Student: The target is a terminase from Eubacteriales, possibly just one domain of it: MSGNLVKKGQVGALQTLENFIFQTGLENVKTSINTKTGTASITGSKDGYQYTTTVKREKHGVVQTQASFETNLGKEALISQVKQLLKEGYRQREVADMLGISQSLVSKYSRY

The starting design is an 87-residue minibinder: SELERILRRLLRFIKRGDGPDAFLVLLLLFFVLIIASSKGRRHVRIRFVGSGFDSPIIDKIRKEVKEELKELGIEVEFERVRARRRR

In silico complex, binder last:
């Protein structure tokens, strides 16, 4: 049995979810799927919050991360948030996705 | 199908509770549906990062998600990555 046929059935469920997401009014929605790493993510914003949801398939299970952060932070608060997330062990790319800012800005703020 | 049943339960939460909590529920359960479609994965860890995860609606949905996935043979663990509050 080909894994491609199973993916076709999963595509139908994903399309249903996408229609549901559009009904919620989430803005600036970006999705990514990387089948080589087994990673899928959705980011979006609404009412002053940036939401990021990531799923990673691992050898013996799945890890899902749900992140929610305010987007209207002043510069000093954003720098503090960047430093806190990096201290907690997140990579710069992950921090950029969670906060809705560029990785170059994360790198800049990490040095303050 | 099991995915459609879970989607209908998600829709009921949205219809009953408008607002930011319904959004967080939606994002949480989106990954539940992706995970439920994955073959061979019987253990799921769900991490919460940031703010907005302390509402009673989120607690209820975490419980229902855990129960629904247990019926499918999938164990769910919720991990709170505590956002330390400064005192």
């Amino acid at each position: 049995m080909s894994g491609n046929l199973v993916k076709k059935g999963q595509v139908g469920a994903l399309q249903t979810l996408e229609n549901f997401i559009f009904q919620t009014g989430l803005e600036n929605v970006k999705t990514s799927i990387n089948t080589k790493t087994g990673t899928a993510s959705i980011t979006g914003s609404k009412d002053g919050y940036q939401y990021t949801t990531t799923v990673k398939r691992e050898k013996h299970g799945v890890v899902q991360t749900q992140a929610s952060f305010e987007t209207n932070l002043g510069k000093e608060a954003l720098i503090s948030q960047v430093k806190q997330l990096l201290k907690e062990g997140y990579r710069q790319r992950e921090v950029a996705d969670m906060l809705g800012i560029s990785q170059s800005l994360v790198s800049k703020y990490s040095r303050y | 199908s099991e995915l459609e049943r879970i989607l209908r339960r998600l829709l009921r939460f949205i219809k009953r509770g408008d607002g930011p909590d319904a959004f967080l529920v939606l994002l949480l359960l989106f990954f539940v549906l992706i995970i439920a479609s994955s073959k061979g994965r019987r253990h799921v860890r769900i991490r919460f990062v940031g703010s907005g995860f302390d509402s009673p609606i989120i607690d209820k949905i975490r419980k229902e998600v855990k129960e629904e996935l247990k019926e499918l043979g999938i164990e769910v663990e919720f991990e709170r990555v505590r956002a330390r509050r400064r005192r």

What does the site look like?

Tutor: Every structure and outcome here is a computational prediction, with nothing measured. The binder's first strand pairs through its backbone with the target strand running from Val62 to Ser68. Its two helices cover the target's helical residues Leu17, Phe20, Ile21 and Thr24, and the second also reaches target Ile42, Tyr51, Thr53 and Val55 on the sheet. Each design is compared with the incumbent, the best so far.

Student: What do p.Phe31Leu and p.Leu33Met do in the second helix?

Tutor: They are predicted to be tolerated, leaving the start as incumbent. Binder Phe31 lies against target Thr53, Val55 and Gln64, while the smaller leucine keeps only Gln64. Met33 meets target Leu17 just as leucine does, a like-for-like hydrophobic exchange.

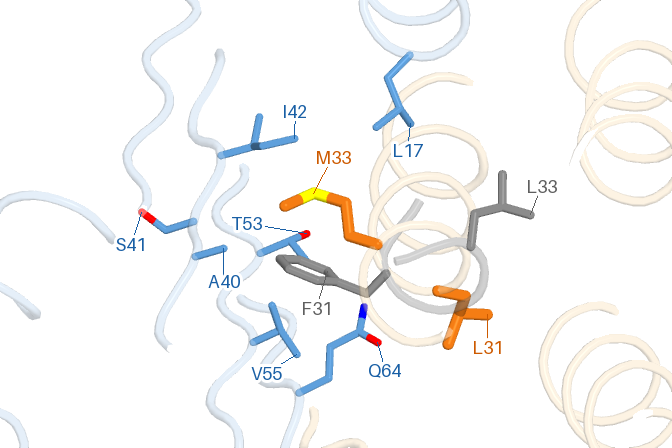
Substitutions p.Phe31Leu and p.Leu33Met near target Leu17, Thr53, Val55 and Gln64, with old side chains gray, new ones orange and target residues blue. Throughout, dashed lines are the polar contacts of just the one model drawn; the description keeps to bonds found in a majority of the models.

Student: And p.Leu27Ile with p.Leu28Tyr, in the same helix?

Tutor: The prediction is neutral, so neither is kept. Binder residue 27 only grazes target Thr53, Gln64 and Gln66 either way. Tyr28 loses Leu28's backbone hydrogen bonds to those glutamines, while binder Arg41 gains one to the backbone of target Glu58.

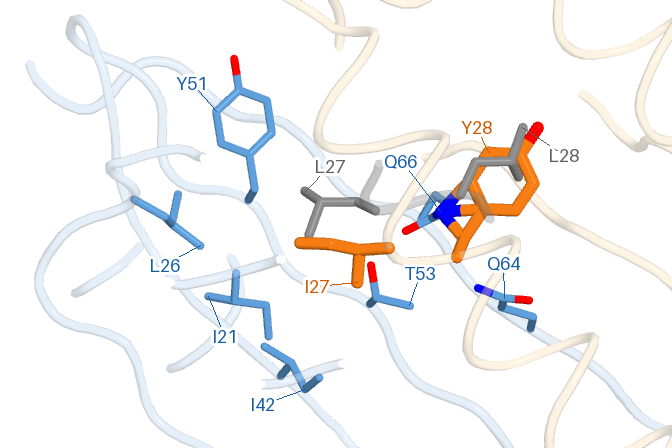
Substitutions p.Leu27Ile and p.Leu28Tyr, with target Tyr51, Thr53, Gln64 and Gln66.

Student: How about p.Leu28Ile, plus p.Phe48Leu in the first strand?

Tutor: This pair is predicted to be tolerated, without displacing the incumbent. The pose shifts and Ile28 has no stable contact, while Leu48 rests on target Gln66 as phenylalanine does. The backbone bonds from binder position 28 seem dispensable.

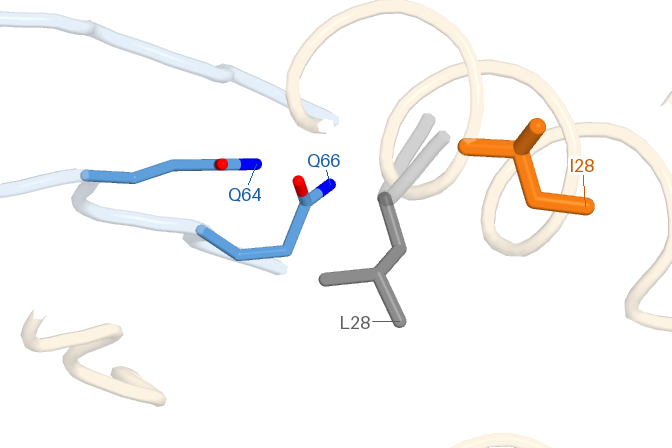
Substitution p.Leu28Ile beside target Gln64 and Gln66.

Student: What about p.Leu26Val in the second helix and p.Val49Phe in the first strand?

Tutor: They are predicted to be damaging and are dropped. In the incumbent, binder Leu26 sits against target Phe20, Ile21 and Thr24, and binder Val49 pairs with target Gln66 and Ser68 while touching Ala67, Phe69 and Met98. The variant has no reliable placement, so contacts cannot tell us which substitution matters.

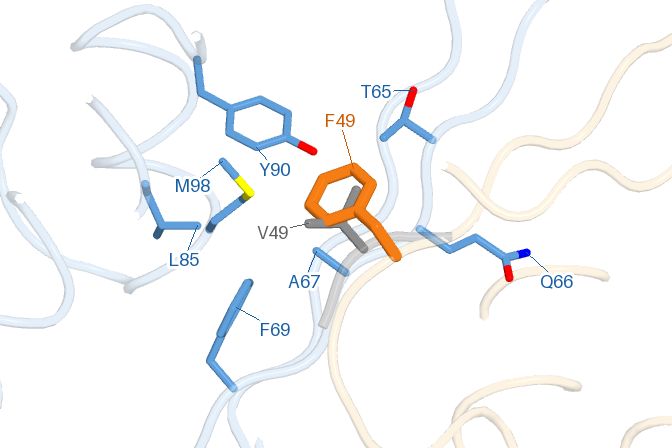
Substitution p.Val49Phe, with target Ala67, Phe69 and Met98.

Student: What happens with p.Leu26Lys and p.Leu28Phe?

Tutor: Little changes in predicted binding, and the incumbent stays. The pose shifts, and binder Lys26 gives up leucine's hydrophobic contacts. Phe28 keeps its backbone bonds and adds packing against target Tyr51, Thr53 and Gln66, and binder Asp21 hydrogen-bonds to that tyrosine. Gains on the sheet may offset the loss on the helix.

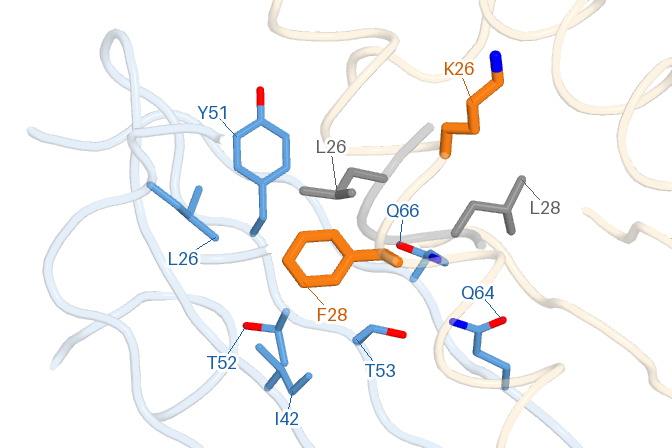
Substitutions p.Leu28Phe and p.Leu26Lys, with target Tyr51, Thr53 and Gln66.

Student: And p.Leu26Phe, p.Leu27Glu and p.Phe48Ile together?

Tutor: That combination is predicted to be damaging, so it is discarded. It alters binder side chains facing both the target helix and Gln66, and no dependable pose emerges. A crowding ring at 26 or a partly buried charge at 27 could be responsible, but that is conjecture.

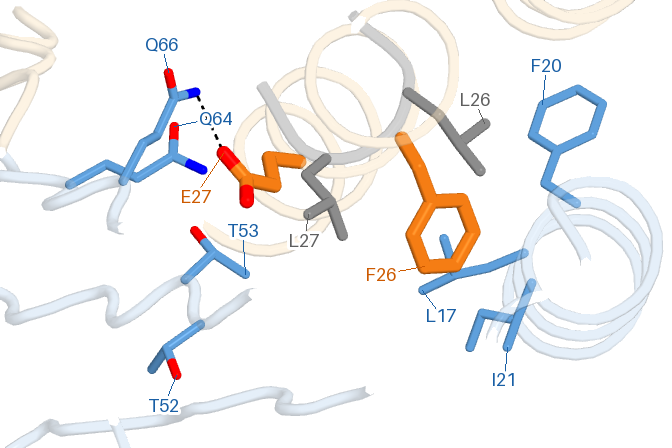
Substitutions p.Leu26Phe and p.Leu27Glu, with target Phe20, Ile21, Thr53 and Gln66.

Student: What does p.Ser37His do at the end of the second helix?

Tutor: It is predicted to be tolerated, and is not retained. Binder Ser37 touches target Gln10, whereas histidine finds no lasting partner. Binder Arg41 again picks up the backbone of target Glu58. The serine contact appears to count for little.

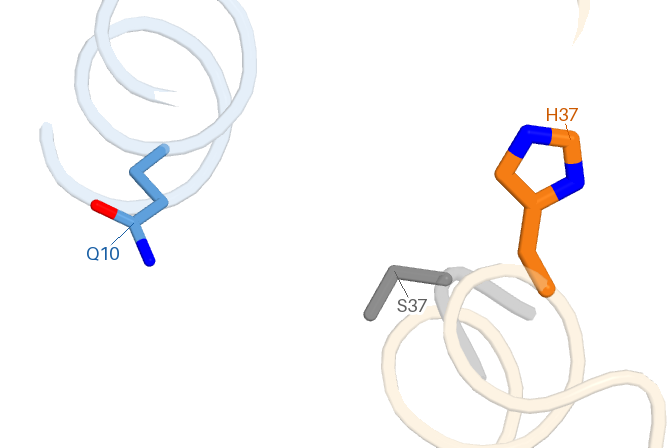
Substitution p.Ser37His near target Gln10.

Student: What about p.Ala83Ile, in the C-terminal tail?

Tutor: It is predicted to be strongly advantageous and gives a new incumbent. Binder Ala83 makes no consistent contact, but isoleucine settles against target Phe69, Gln81, Gln84 and Leu85. As the pose shifts, binder Val81 meets target Glu88, the backbone of binder Arg84 hydrogen-bonds to target Gln84, and binder Arg85 forms a salt bridge with target Glu70. The larger hydrophobic side chain probably anchors the tail, bringing its neighbours into reach.

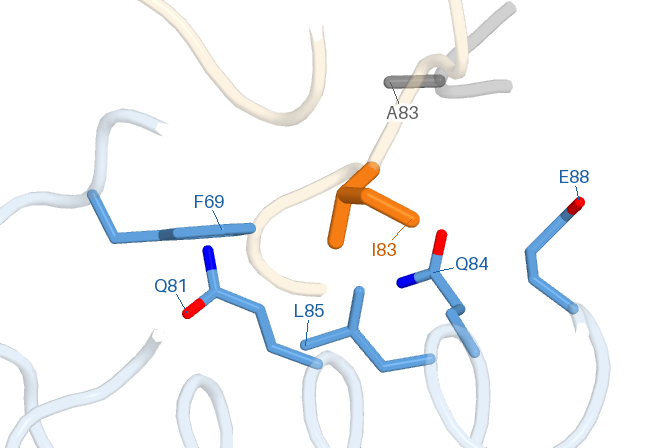
Substitution p.Ala83Ile, with target Phe69, Gln81, Gln84 and Leu85.

Student: How do p.Pro20Ala, p.His43Tyr and p.Arg85Ser fare?

Tutor: Their predicted effect is neutral, and the incumbent stands. Ala20, starting the second helix, brushes target Tyr51, which proline does not. Tyr43 preserves histidine's backbone pairing with target Val62. Ser85 trades the Glu70 salt bridge for faint contact with target Leu73, Ala77 and Gln81, suggesting that the bridge is not essential.

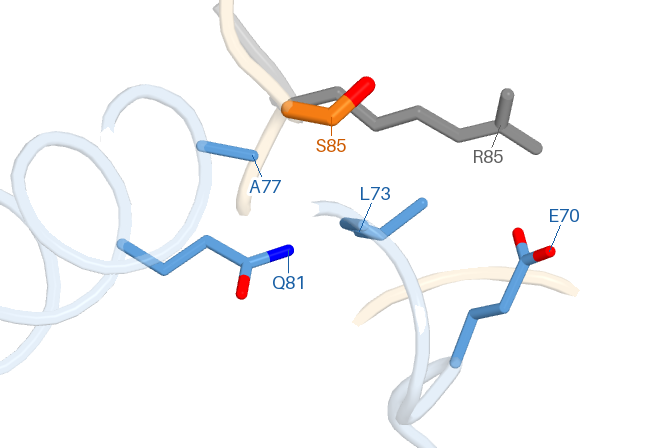
Substitution p.Arg85Ser, with target Glu70, Leu73, Ala77 and Gln81.

Student: And p.Phe31Met with p.Ile83Val?

Tutor: These are predicted to be damaging and are left behind. Binder Phe31 has no regular partner in the incumbent, and methionine reaches target Ala40, Ile42 and Val55. However, Val83 keeps only target Gln84 and Leu85, and the tail's links from binder residues 81, 84 and 85 disappear. Valine may be too short to anchor it, though the pose shifts and methionine could share the blame.

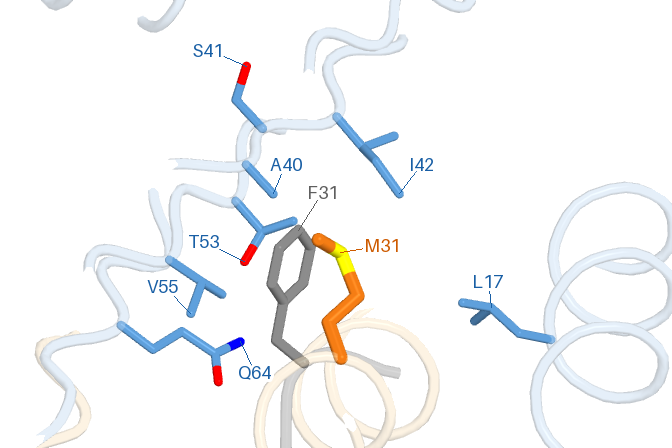
Substitution p.Phe31Met, with target Ala40, Ile42 and Val55.

Student: What about p.Pro20Ala and p.Phe31Leu, with p.Arg41Val in the loop before the first strand?

Tutor: The trio is predicted to be advantageous, and all join the incumbent. Binder Arg41 lies near the like-charged target Arg57, and valine removes that pairing while still touching target Val62. Leu31 gains target Gln64 and Ala20 skims target Tyr51. In the shifted pose, the backbone of binder Gly19 also bonds to that tyrosine. Relief of repulsion is plausible, since the other substitutions appear in neutral designs, but valine is never tested alone.

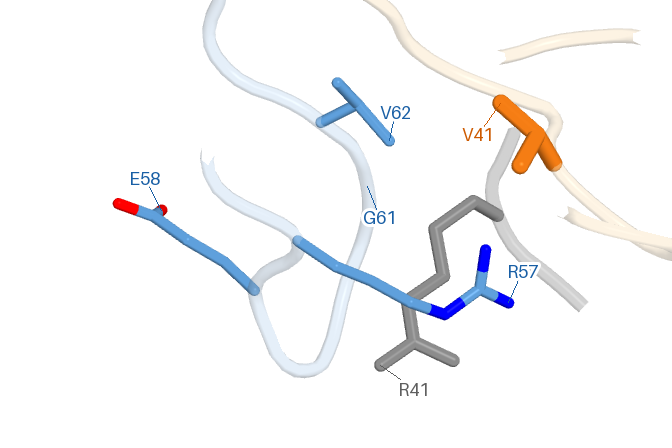
Substitution p.Arg41Val, with target Arg57, Gly61 and Val62.

Student: What comes of p.Gly50Tyr and p.Ser51Asn, just after the first strand, with p.Ile83Asn?

Tutor: They are predicted to be severely damaging, and none is kept. Tyr50 touches target Ser68 and Phe69 as lightly as glycine does. Asn51 keeps the backbone pairing with Ser68, losing another bond to it but meeting Phe69. Asn83 abandons isoleucine's packing and merely grazes target Gln84 and Glu88, while binder Val81 and Arg84 lose their contacts. A polar amide probably suits the Phe69 and Leu85 patch poorly, although the loop substitutions may contribute.

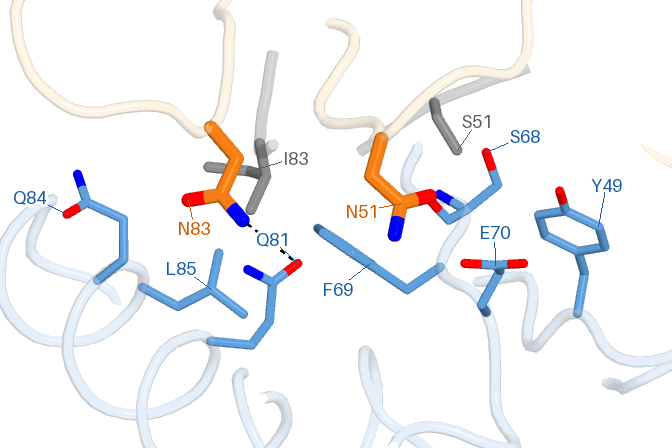
Substitutions p.Ile83Asn and p.Ser51Asn, with target Ser68, Phe69, Gln84 and Leu85.

Student: And p.Phe48Tyr with p.Arg84Tyr?

Tutor: The pair is predicted to be damaging, so the incumbent holds. Tyr48 has less contact with target Gln66 than phenylalanine, while Tyr84 retains arginine's backbone bond to target Gln84. Farther off, binder Gly19 loses target Tyr51 and binder Leu26 loses target Ile42. These scattered changes offer no clear cause.

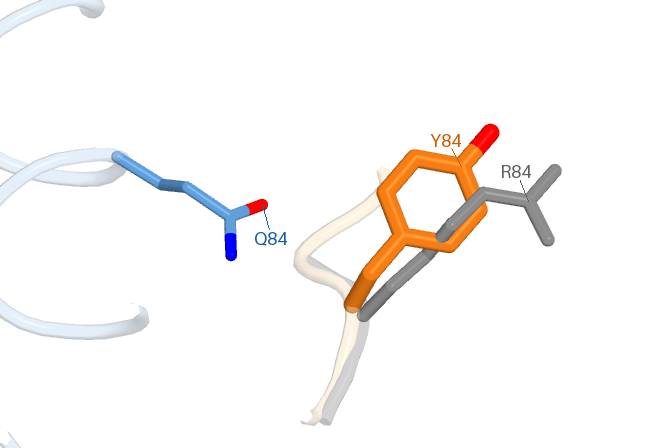
Substitution p.Arg84Tyr beside target Gln84.

Student: What do p.Leu27Ser and p.Ser37Glu do in the second helix?

Tutor: They are predicted to be advantageous, and both enter the incumbent. Ser27 keeps leucine's backbone bond to target Gln64 and its contact with Gln66, and adds packing and a hydrogen bond with target Thr53. Glu37 rests against target Gly9, where serine only brushes Leu5. Binder Phe23 moves from target Gln66 to Thr52 and Thr53. A small hydroxyl seems well matched to this polar stretch of sheet, but the credit cannot be divided.

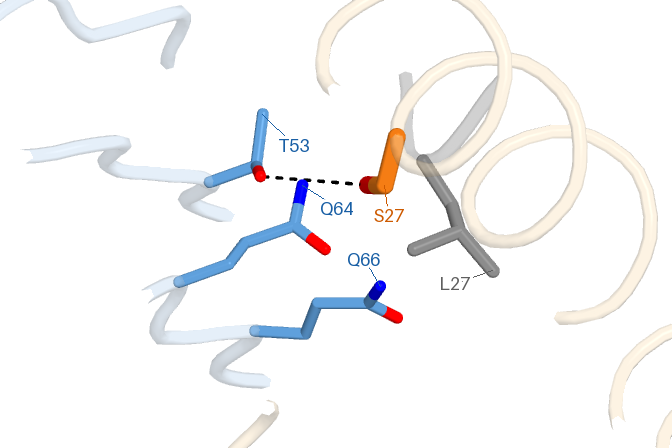
Substitution p.Leu27Ser, with target Thr53, Gln64 and Gln66.

Student: How about p.Gly17Glu and p.Ser38Tyr, both in loops, with p.Val49Phe?

Tutor: This set is predicted to be damaging and is not adopted. Glu17 keeps glycine's backbone bond to target Lys46. Tyr38 replaces serine's hydrogen bond to target Arg57 with packing. Phe49 preserves the strand pairing and adds target Thr65 and Met98, yet binder Ser27 loses its hydrogen bond to target Thr53, and binder Phe30 loses contact there too. Those losses may outweigh the added packing.

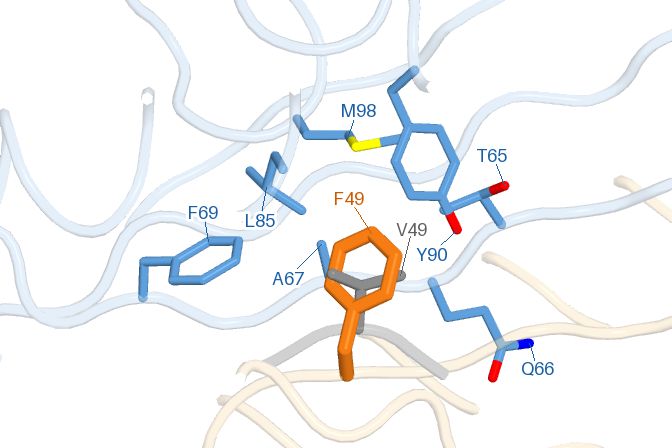
Substitution p.Val49Phe, with target Thr65, Ala67, Phe69 and Met98.

Student: And p.Arg87Val, at the C-terminus?

Tutor: It is predicted to be tolerated, leaving the incumbent in place. Binder Arg87 has no settled partner, and valine touches target Gln84. A contact at the tip of the chain apparently adds little.

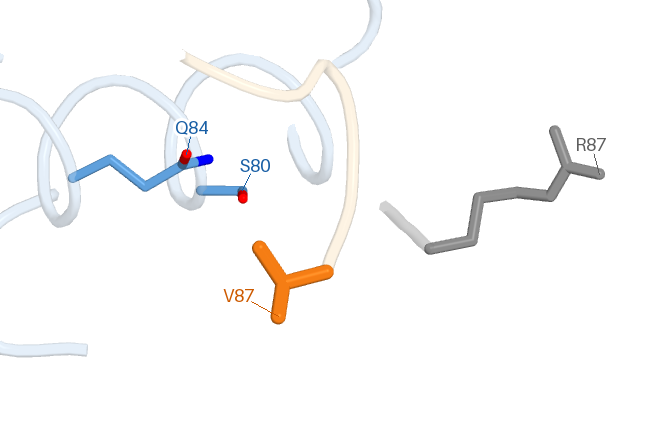
Substitution p.Arg87Val near target Ser80 and Gln84, with the old binder laid onto the new pose.

Student: Which design is best overall?

Tutor: The one carrying p.Pro20Ala, p.Leu27Ser, p.Phe31Leu, p.Ser37Glu, p.Arg41Val and p.Ala83Ile. It is predicted to be far better than the start, with a confidently modelled interface: SELERILRRLLRFIKRGDGADAFLVLSLLFLVLIIAESKGVRHVRIRFVGSGFDSPIIDKIRKEVKEELKELGIEVEFERVRIRRRR

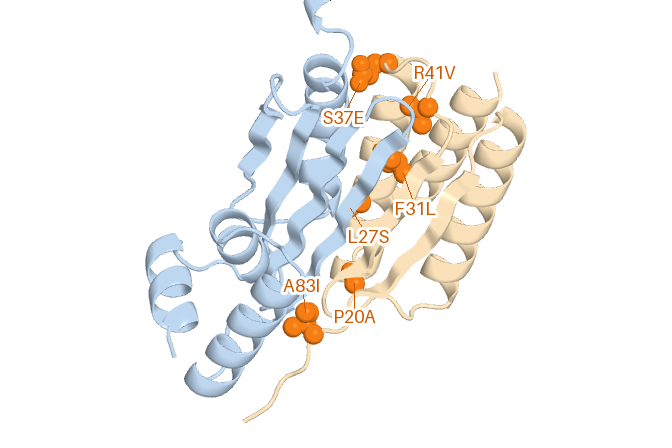
The whole final complex, with the target pale blue, the binder pale orange and side chains that differ from the start as orange spheres.

Student: So what does this target want from a binder?

Tutor: The predictions favor backbone pairing from binder residues 42 to 51 along target His60 to Ser68, and a hydrophobic helix face, with binder Leu26, Phe30, Leu33 and Ile34 covering the region around target Ala13, Leu17, Ile21 and Val55. The clearest gain comes from isoleucine at binder position 83, against target Phe69 and Leu85. With less certainty, they favor a small hydroxyl at binder position 27 for target Thr53, an uncharged residue at binder position 41 near target Arg57, and a serine at binder position 38 to bond with that arginine.

They argue against a short or polar side chain at binder position 83. Phenylalanine at 49 also merits caution, since both designs containing it fare worse, although each carries other substitutions.